# Fitting a minibinder to a Rotaria 3CxxC-type domain

A site that mixes greasy side chains, charges and backbone polar groups poses a chemical problem: a binder must cover the nonpolar surface without stranding polar atoms away from water. The 3CxxC-type domain-containing protein from Rotaria presented such a site to a 93-residue minibinder. All structures and outcomes here were computed, not measured.

Target sequence: MPKSVNTKRLKLDKNQMFGGWLYGSYNTKGKFRCLKCLKYGIADNDATWSSTYTTILCRAYYGPDTDEYGQTWIGGWIQMKIFAHQCLNCDEYVTGELDDQKCQNFVNWLHRWIAHMFYGYPFRRLGYQGKTSDRHHLANRCEACEAGWCHYRGK

Starting binder: MEEEEEEGWRTVRLRIPGEITDEQLKKILLLAFRFISRIQKKHAPGKARLQIHAPKGVPVEIVFVFSSEDDDEEELLEELRELEREIREELRR

Structure prediction before any mutation:
């Protein structure tokens, strides 16, 4: 697992590698398809949409971990969540889908993010999606906005 | 693969012997991300999480956490077994 430095990391006394969970979010364009609406005959064009605010929340931990026998190990944990958007027709929460290239881009970003945060490697601003065109974003239908992790700022 | 239930959630642990390379880790992360995406689309959003525990000098441990109230529990376990097979196949390359 890489060592890294993050400006949002919790400060610890002697060893910044060992601390609480470090959080990051990745934003990309995703495609949303409400299967419930499609099942009930809504036209595909009305049951699909795209958003440049498809947010993936990541958190990672690297440091001491104690098993149930009291043995202490140095290890790492990575958790991921893909935030949803609510369908305009039926209010169902729909998870965004990334095409193959966007999946690869996210994984490459995640690997570099871990390398930076825990192993001190340089971090380029690769894979961060800007807030360039957000006039059509419906924050009240974006799970990431409701959770406080969305990159959208135009409320 | 070990199954545990804690605080109303089931935890499934997958242990992979030996250390893995950075390229193997990226492939495992891709497989895991695609799995999470499928589970979140097929089942309730936000009910499944993937945890990867990869300490130096010990086998890699992959932990899946999902709701124990999921009515599709048997199907989810079969999907986890398929993910395990895919990961093991990637590690052979």
């Amino acid at each position: 697992m890489p060592k890294s430095v993050n400006t949002k990391r919790l400060k610890l006394d002697k060893n910044q590698m060992f601390g609480g969970w470090l959080y990051g979010s990745y934003n990309t364009k995703g495609k949303f398809r409400c299967l419930k609406c499609l099942k009930y005959g809504i036209a595909d064009n009305d049951a699909t949409w795209s958003s440049t605010y498809t947010t993936i929340l990541c958190r990672a931990y690297y440091g001491p971990d104690t098993d149930e026998y009291g043995q202490t190990w140095i290890g790492g944990w990575i958790q991921m969540k893909i935030f949803a958007h609510q369908c305009l027709n039926c209010d169902e929460y729909v998870t965004g889908e990334l095409d193959d290239q966007k999946c690869q881009n996210f994984v490459n970003w995640l690997h570099r993010w871990i390398a930076h945060m825990f192993y001190g490697y340089p971090f380029r601003r690769l894979g961060y999606q800007g807030k360039t065109s957000d006039r059509h974003h419906l924050a009240n239908r974006c799970e990431a906005c409701e959770a406080g992790w969305c990159h959208y700022r135009g409320k | 693969m070990e199954e545990e239930e804690e605080e109303g959630w089931r935890t499934v642990r997958l242990r992979i012997p030996g250390e893995i390379t950075d390229e193997q880790l990226k492939k495992i992360l891709l497989l895991a991300f695609r799995f999470i995406s499928r589970i979140q689309k097929k089942h309730a959003p936000g009910k499944a999480r993937l945890q990867i525990h990869a300490p130096k000098g010990v086998p890699v441990e992959i932990v899946f956490v999902f709701s124990s109230e999921d009515d599709d529990e048997e199907e989810l376990l079969e999907e986890l077994r398929e993910l395990e097979r895919e990961i093991r196949e990637e590690l052979r390359r």

In the starting model, the binder's first helix laid L29, L30 and F33 against nonpolar target residues, while its R34 and K41 formed salt bridges with target D100 and E97. Its third strand paired with a target strand, backbone to backbone, through binder I52 and target I78. Each variant was compared with the baseline, meaning the best design up to that point.

## 1. R34K and Q40K

With R34K and Q40K, the binder was predicted to bind more weakly than the baseline. R34 had paired with target D100 and touched C103, while Q40 had hydrogen-bonded to the backbone of target I82 and rested against T95. The binder shifted, and neither lysine held a steady contact. Losing those polar links probably mattered, though the changes were not tested separately. The starting design stayed.

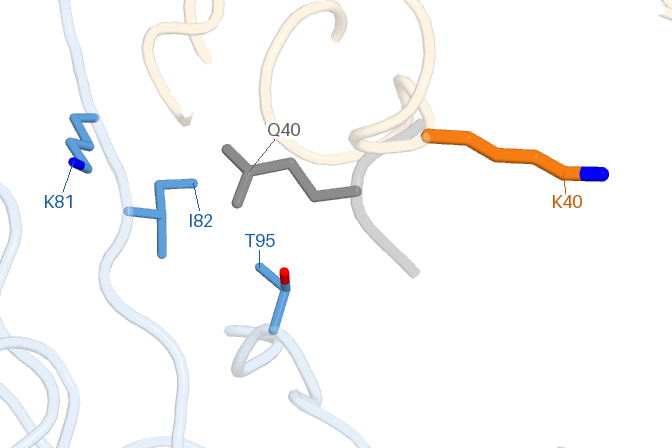
Q40K near target K81, I82 and T95, with the old side chain in gray, the new one in orange and target residues in blue. Dashes in these pictures mark polar contacts in a single prediction; a bond that most other predictions lack is treated as absent in the text.

## 2. L30S, Q51H and H53L

L30S, Q51H and H53L on the binder sent predicted binding down. L30 had covered target C103 and V107, and both strand residues had leaned on target W77. The variant could not be placed reliably, so its new contacts were unknown. A small, polar serine may have been a poor substitute for leucine on a nonpolar patch. The changes were dropped.

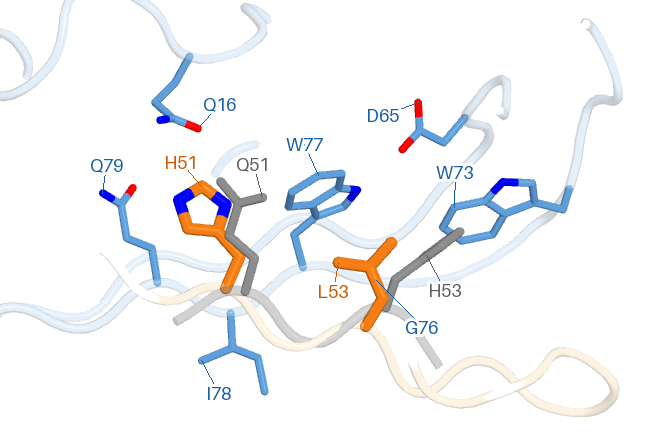
H53L and Q51H, with target residues including D65, W73, W77 and Q79.

## 3. I36L

With I36L in place, the target was expected to be held about equally tightly. Isoleucine at this helix position had only grazed target I82, whereas leucine settled against target M80. The binder moved, and its Q40 gained a backbone hydrogen bond to target T95. New contacts did not amount to a better design, and the baseline stood.

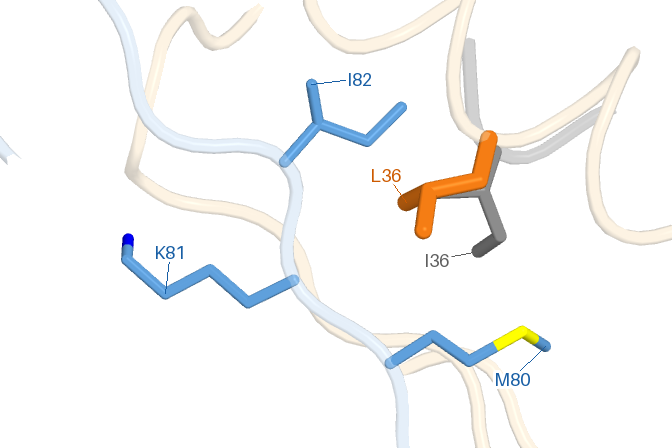
I36L beside target M80, K81 and I82.

## 4. R13Y, L30Q, F33I and R34K

The variant carrying R13Y, L30Q, F33I and R34K looked like a worse binder in the prediction. R13 had been marginal to the interface, but F33 had nestled among target I56, M80, I82, L98, C103 and F106. No dependable arrangement emerged for the new complex. Removing that ring while making position 30 polar plausibly undermined the helix's hydrophobic face. None of the changes was kept.

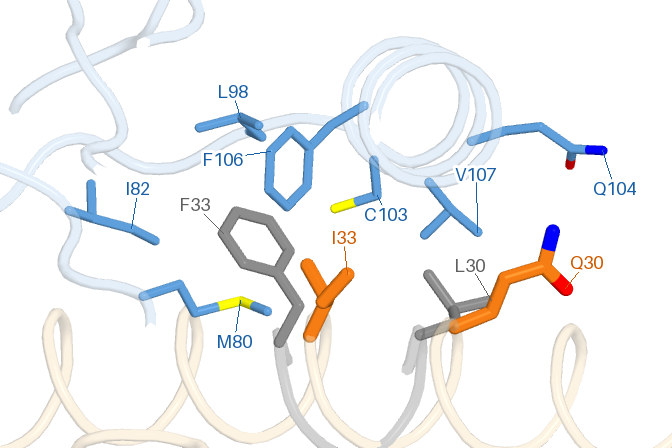
F33I and L30Q, with target residues including I82, L98, C103, F106 and V107.

## 5. S37Q, G46R, A54V and V65S

Next came S37Q, G46R, A54V and V65S, and the predicted call was enhanced binding. On the helix, S37 had scarcely reached the target, while the longer glutamine lay against target I82 and hydrogen-bonded to the backbone of L98. On the strand, V54 gained a backbone bond with target G76, although binder P55 lost its packing against target G75.

Binder position 46 still only brushed target K81, and binder position 65 made no lasting contact. The new hydrogen bonds offered the likeliest explanation, but no change was isolated. All four entered the baseline.

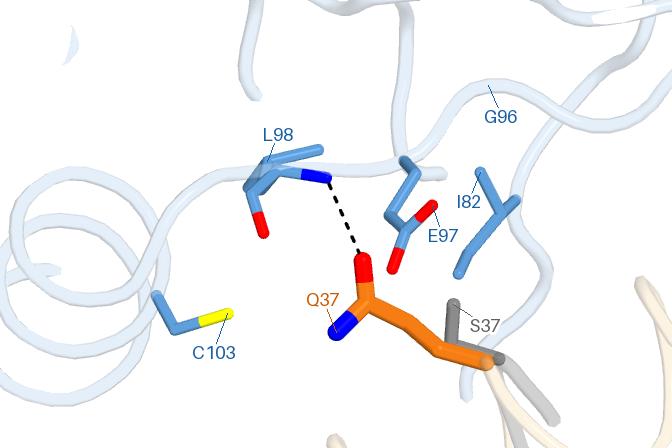
S37Q among target I82, G96, E97, L98 and C103.

## 6. M1L and P55M

The binder with M1L and P55M was computed to bind about as strongly as the baseline. M55 reached target D65 and W73, where proline had merely skimmed I74 and G75. At the binder's tip, L1 gave up methionine's contact with target K81. The gain and loss may have cancelled, or both may have been minor. Neither change was retained.

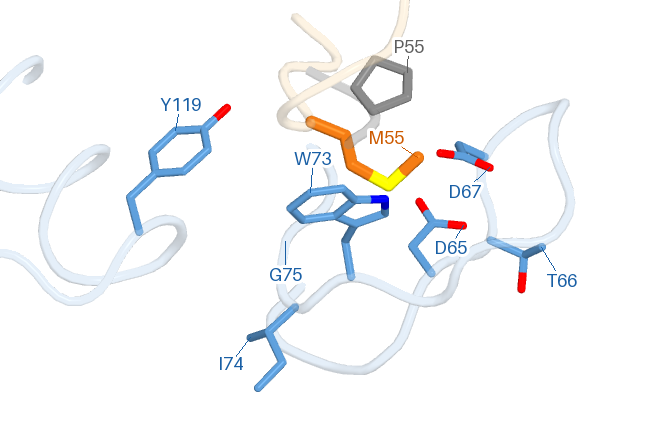
P55M, with target residues including D65, W73, I74 and G75.

## 7. K26H

K26H on the binder left predicted binding flat. Lysine, early in the helix, had rested on target H111. Histidine added a hydrogen bond to that residue and also touched target V107 and N108. A new hydrogen bond often just replaces one with water, which may explain the lack of benefit. Lysine stayed.

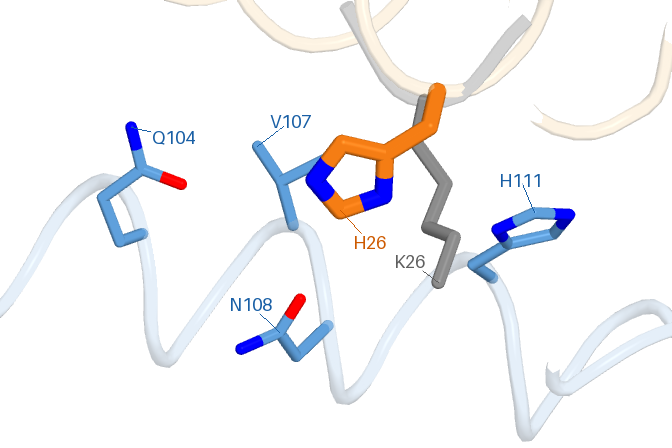
K26H facing target Q104, V107, N108 and H111.

## 8. K26M

Had K26M been adopted, the modelled hold on the target would have been about the same. Methionine spread across target V107, N108 and H111, where lysine had met only H111. Together with the histidine result, this suggested that broader coverage here offered little. The baseline was unchanged.

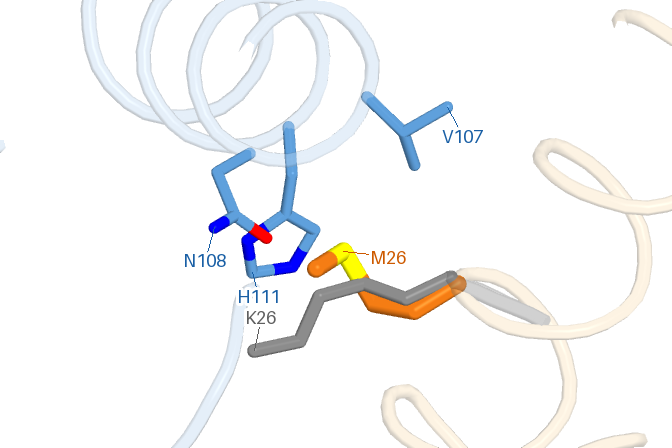
K26M facing target V107, N108 and H111.

## 9. L30I, F33W and H53T

The L30I, F33W and H53T variant looked like a far worse binder in the model. In the baseline, L30 and F33 had covered the hydrophobic patch around target C103, and H53 had hydrogen-bonded to target D65. The replacements could not be located with confidence. Tryptophan may have been too bulky for the phenylalanine's pocket, though the other changes could have contributed. The set was discarded.

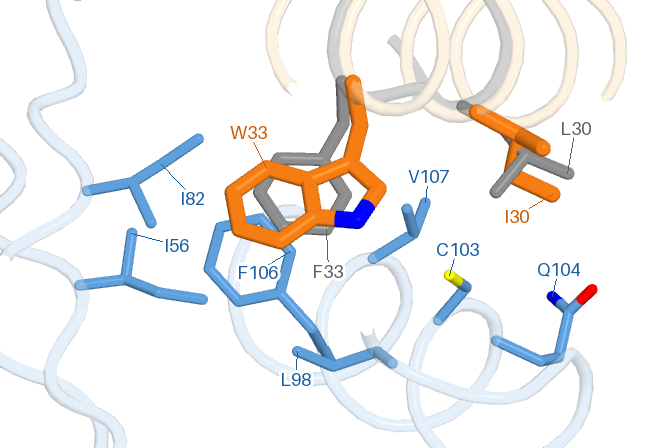
F33W and L30I, with target residues including I56, L98, C103, F106 and V107.

## 10. R34K, I36L and R49I

For R34K, I36L and R49I together, the prediction was stronger binding. On the strand, R49 had sat near target R59, placing positive charges together. Isoleucine removed that pairing and still touched target Q79. On the helix, K34 preserved the salt bridge to target D100 and met C103, while L36 added target M80 to its contact with I82. Binder Q37 also reached target E97.

Relief of repulsion was an attractive explanation, since I36L alone had been neutral in an earlier background, but R49I was never tested by itself. All three were carried forward.

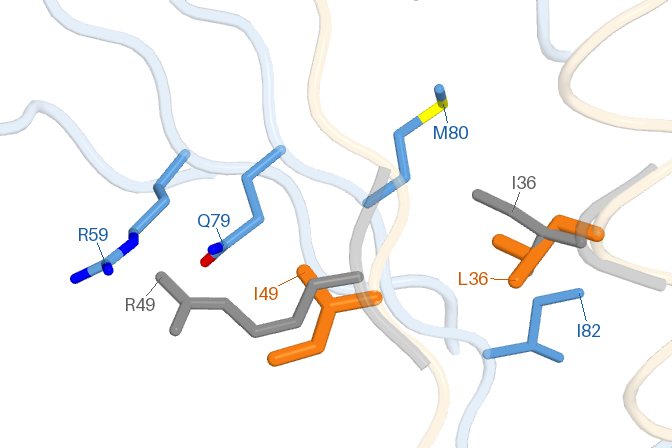
R49I and I36L with target R59, Q79, M80 and I82.

## 11. E19V, L29Y, L30G and H53F

With E19V, L29Y, L30G and H53F, the binder was predicted to bind more weakly than the baseline. Loop position 19 remained out of contact, and Y29 touched more of the target than leucine had. However, G30 surrendered nearly all of leucine's packing on target C103, Q104 and V107, and F53 lost histidine's hydrogen bond to target D65. Binder K34 and Q37 also shed contacts. Stripping the side chain from position 30 may have loosened the helix. The baseline stood.

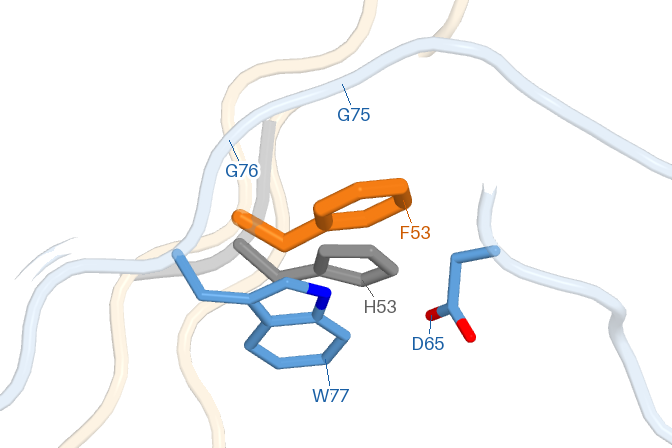
H53F beside target D65, G75, G76 and W77.

## 12. H53L, P55I and K56P

H53L, P55I and K56P on the binder kept computed binding level. L53 stayed against target W77 but lost the bond to D65, and P56, lacking an amide hydrogen, gave up a backbone bond with target I74. Binder Q51 lost its bond to target Q79 as well. Fresh packing of I55 against target I74 and G75 may have compensated. The changes were not adopted.

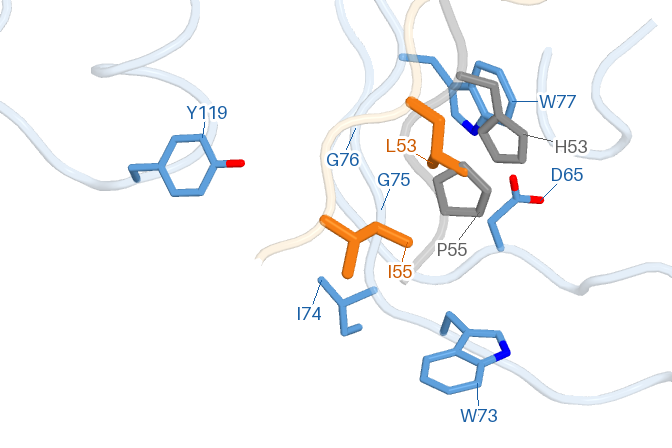
H53L and P55I, with target residues including D65, I74, G75 and W77.

## 13. L25A and P55V

With L25A and P55V, the target was expected to be held more tightly. Helix position 25 had no stable contact before or after, and position 55 exchanged glancing contact with target I74, G75 and G76 for a light touch on Y119.

The binder repositioned, however. Its L29 met target H111, its V54 met target F118, and its K56 made a backbone hydrogen bond to target Y119, while some packing by binder L30, Q37 and L50 disappeared. The benefit therefore seemed indirect, and both changes joined the baseline.

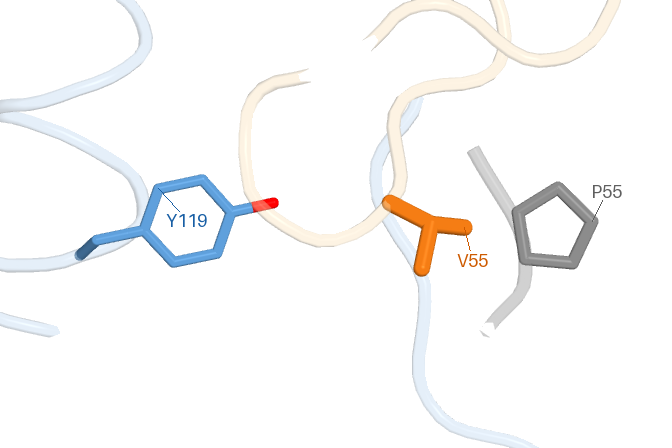
P55V near target Y119, with the old binder laid onto the new pose.

## 14. E4P and F33N

The E4P and F33N variant looked like a far worse binder in the prediction. P4 removed a negative charge near target E68, and binder M1 found new contacts. Yet N33 touched only target F106, abandoning I56, I82, L98 and C103. A small polar amide probably left the hydrophobic pocket poorly filled, though proline in the binder's first strand could also have hurt. Both were rejected.

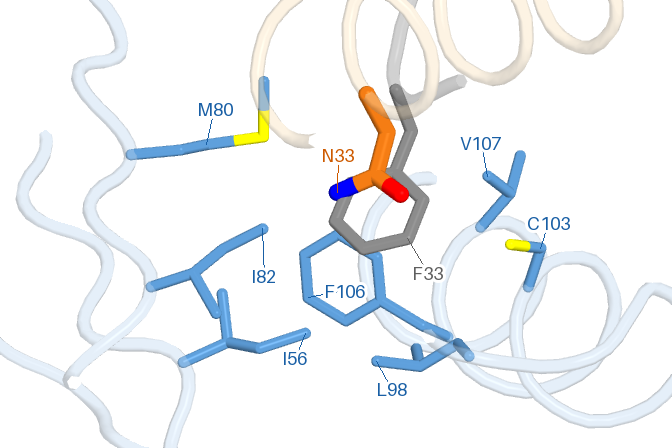
F33N, with target residues including I56, I82, L98, C103 and F106.

## 15. F33K and Q51L

F33K and Q51L drew a prediction of greatly reduced binding. No trustworthy placement was found, leaving only the old contacts as a guide. Lysine would have brought a charge into the pocket that F33 had filled, and leucine could not reproduce the side-chain hydrogen bond from Q51 to target Q79. The baseline was kept.

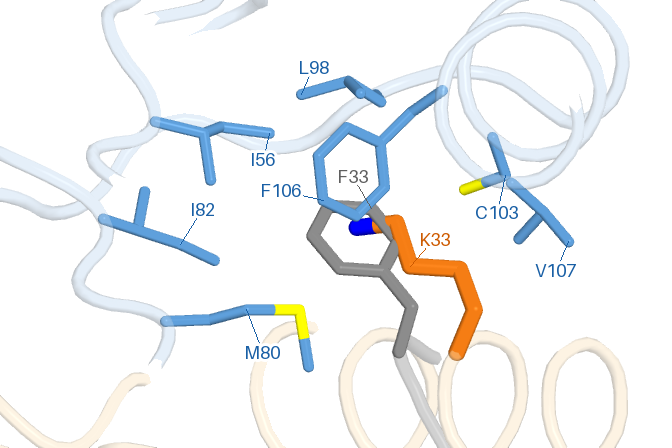
F33K, with target residues including I56, I82, L98, C103 and F106.

## 16. K26Y and V54S

The binder bearing K26Y and V54S was modelled as binding more weakly than the baseline. Y26 traded target H111 for contact with V107 and a hydrogen bond to N108. S54 kept the backbone bond to target G76 but lost valine's packing against F118. As the binder shifted, its K56 and G57 lost their bonds to target Y119. Since position 26 had tolerated other residues, serine was the likelier cause, without proof. Neither change was kept.

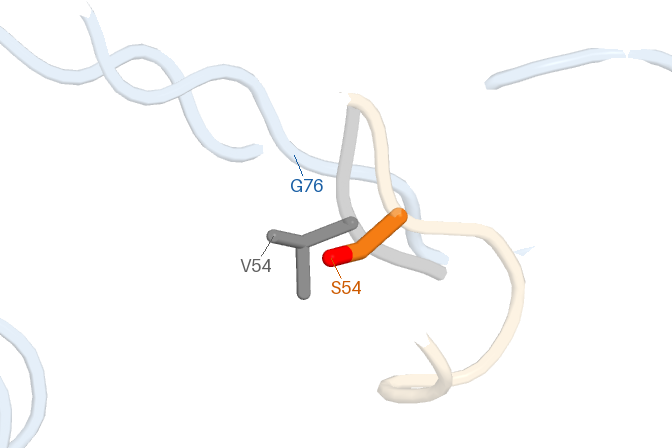
V54S near target G76, with the old binder laid onto the new pose.

## 17. E7D

E7D on the binder moved predicted binding up. This loop residue kept its charge, became shorter and had no persistent target contact in either form. Elsewhere, binder H53 regained its bond to target D65 and left target W73, which binder V55 and K56 now touched. The contacts did not explain how the loop change produced this. E7D was retained.

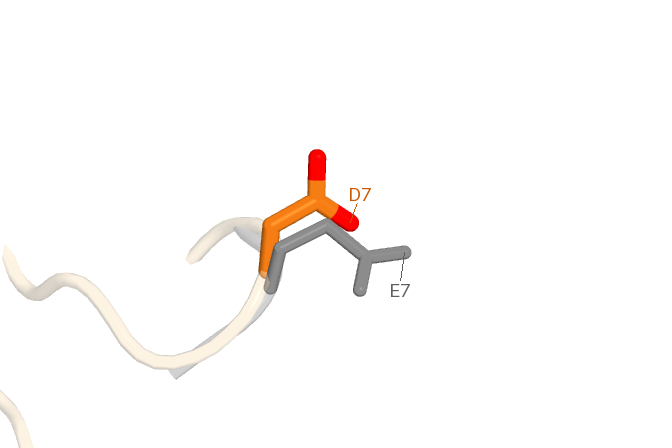
E7D, with the old binder laid onto the new pose and no target residue close enough to be drawn.

## The resulting design

Variant 17 was the best overall, with far better predicted binding than the start. It carried E7D, L25A, R34K, I36L, S37Q, G46R, R49I, A54V, P55V and V65S.

Final binder: MEEEEEDGWRTVRLRIPGEITDEQAKKILLLAFKFLQRIQKKHAPRKAILQIHVVKGVPVEIVFSFSSEDDDEEELLEELRELEREIREELRR

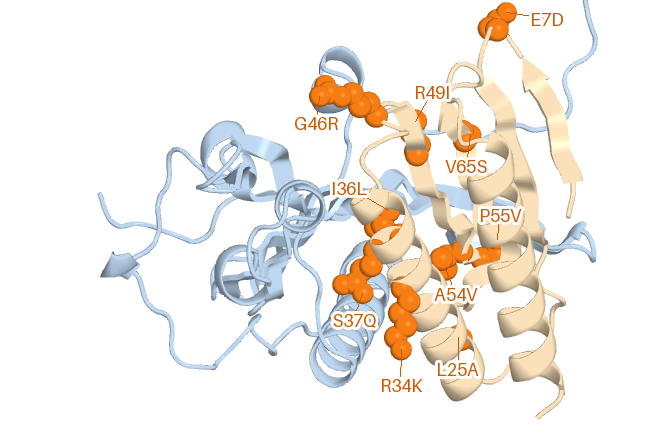
The whole final complex, with the target in pale blue, the binder in pale orange and side chains that differ from the start as orange spheres.

## What this target wants from a binder

The predictions favored a hydrophobic helix face, with phenylalanine at binder position 33 amid target I56, I82, L98, C103 and F106, flanked by leucines at binder positions 29, 30 and 36. Around it, they favored glutamines at 37 and 40 that reached the target backbone, and positive side chains at 34 and 41 opposite target D100 and E97.

Along the binder's strand and following loop, the preferred design paired the backbones of I52, V54 and K56 with target I78, G76 and I74. Its Q51 and H53 covered target W77 while bonding to Q79 and D65. It had valines at 54 and 55, and an uncharged residue at 49, where arginine had faced target R59.

The predictions disfavored every variant that replaced binder L30 or F33, as well as those with lysine at 40 or serine at 54, although each included other changes. Extra contacts at position 26 brought no gain. Overall, they favored keeping the hydrophobic center filled, satisfying the backbone groups around it and avoiding like charges across the interface.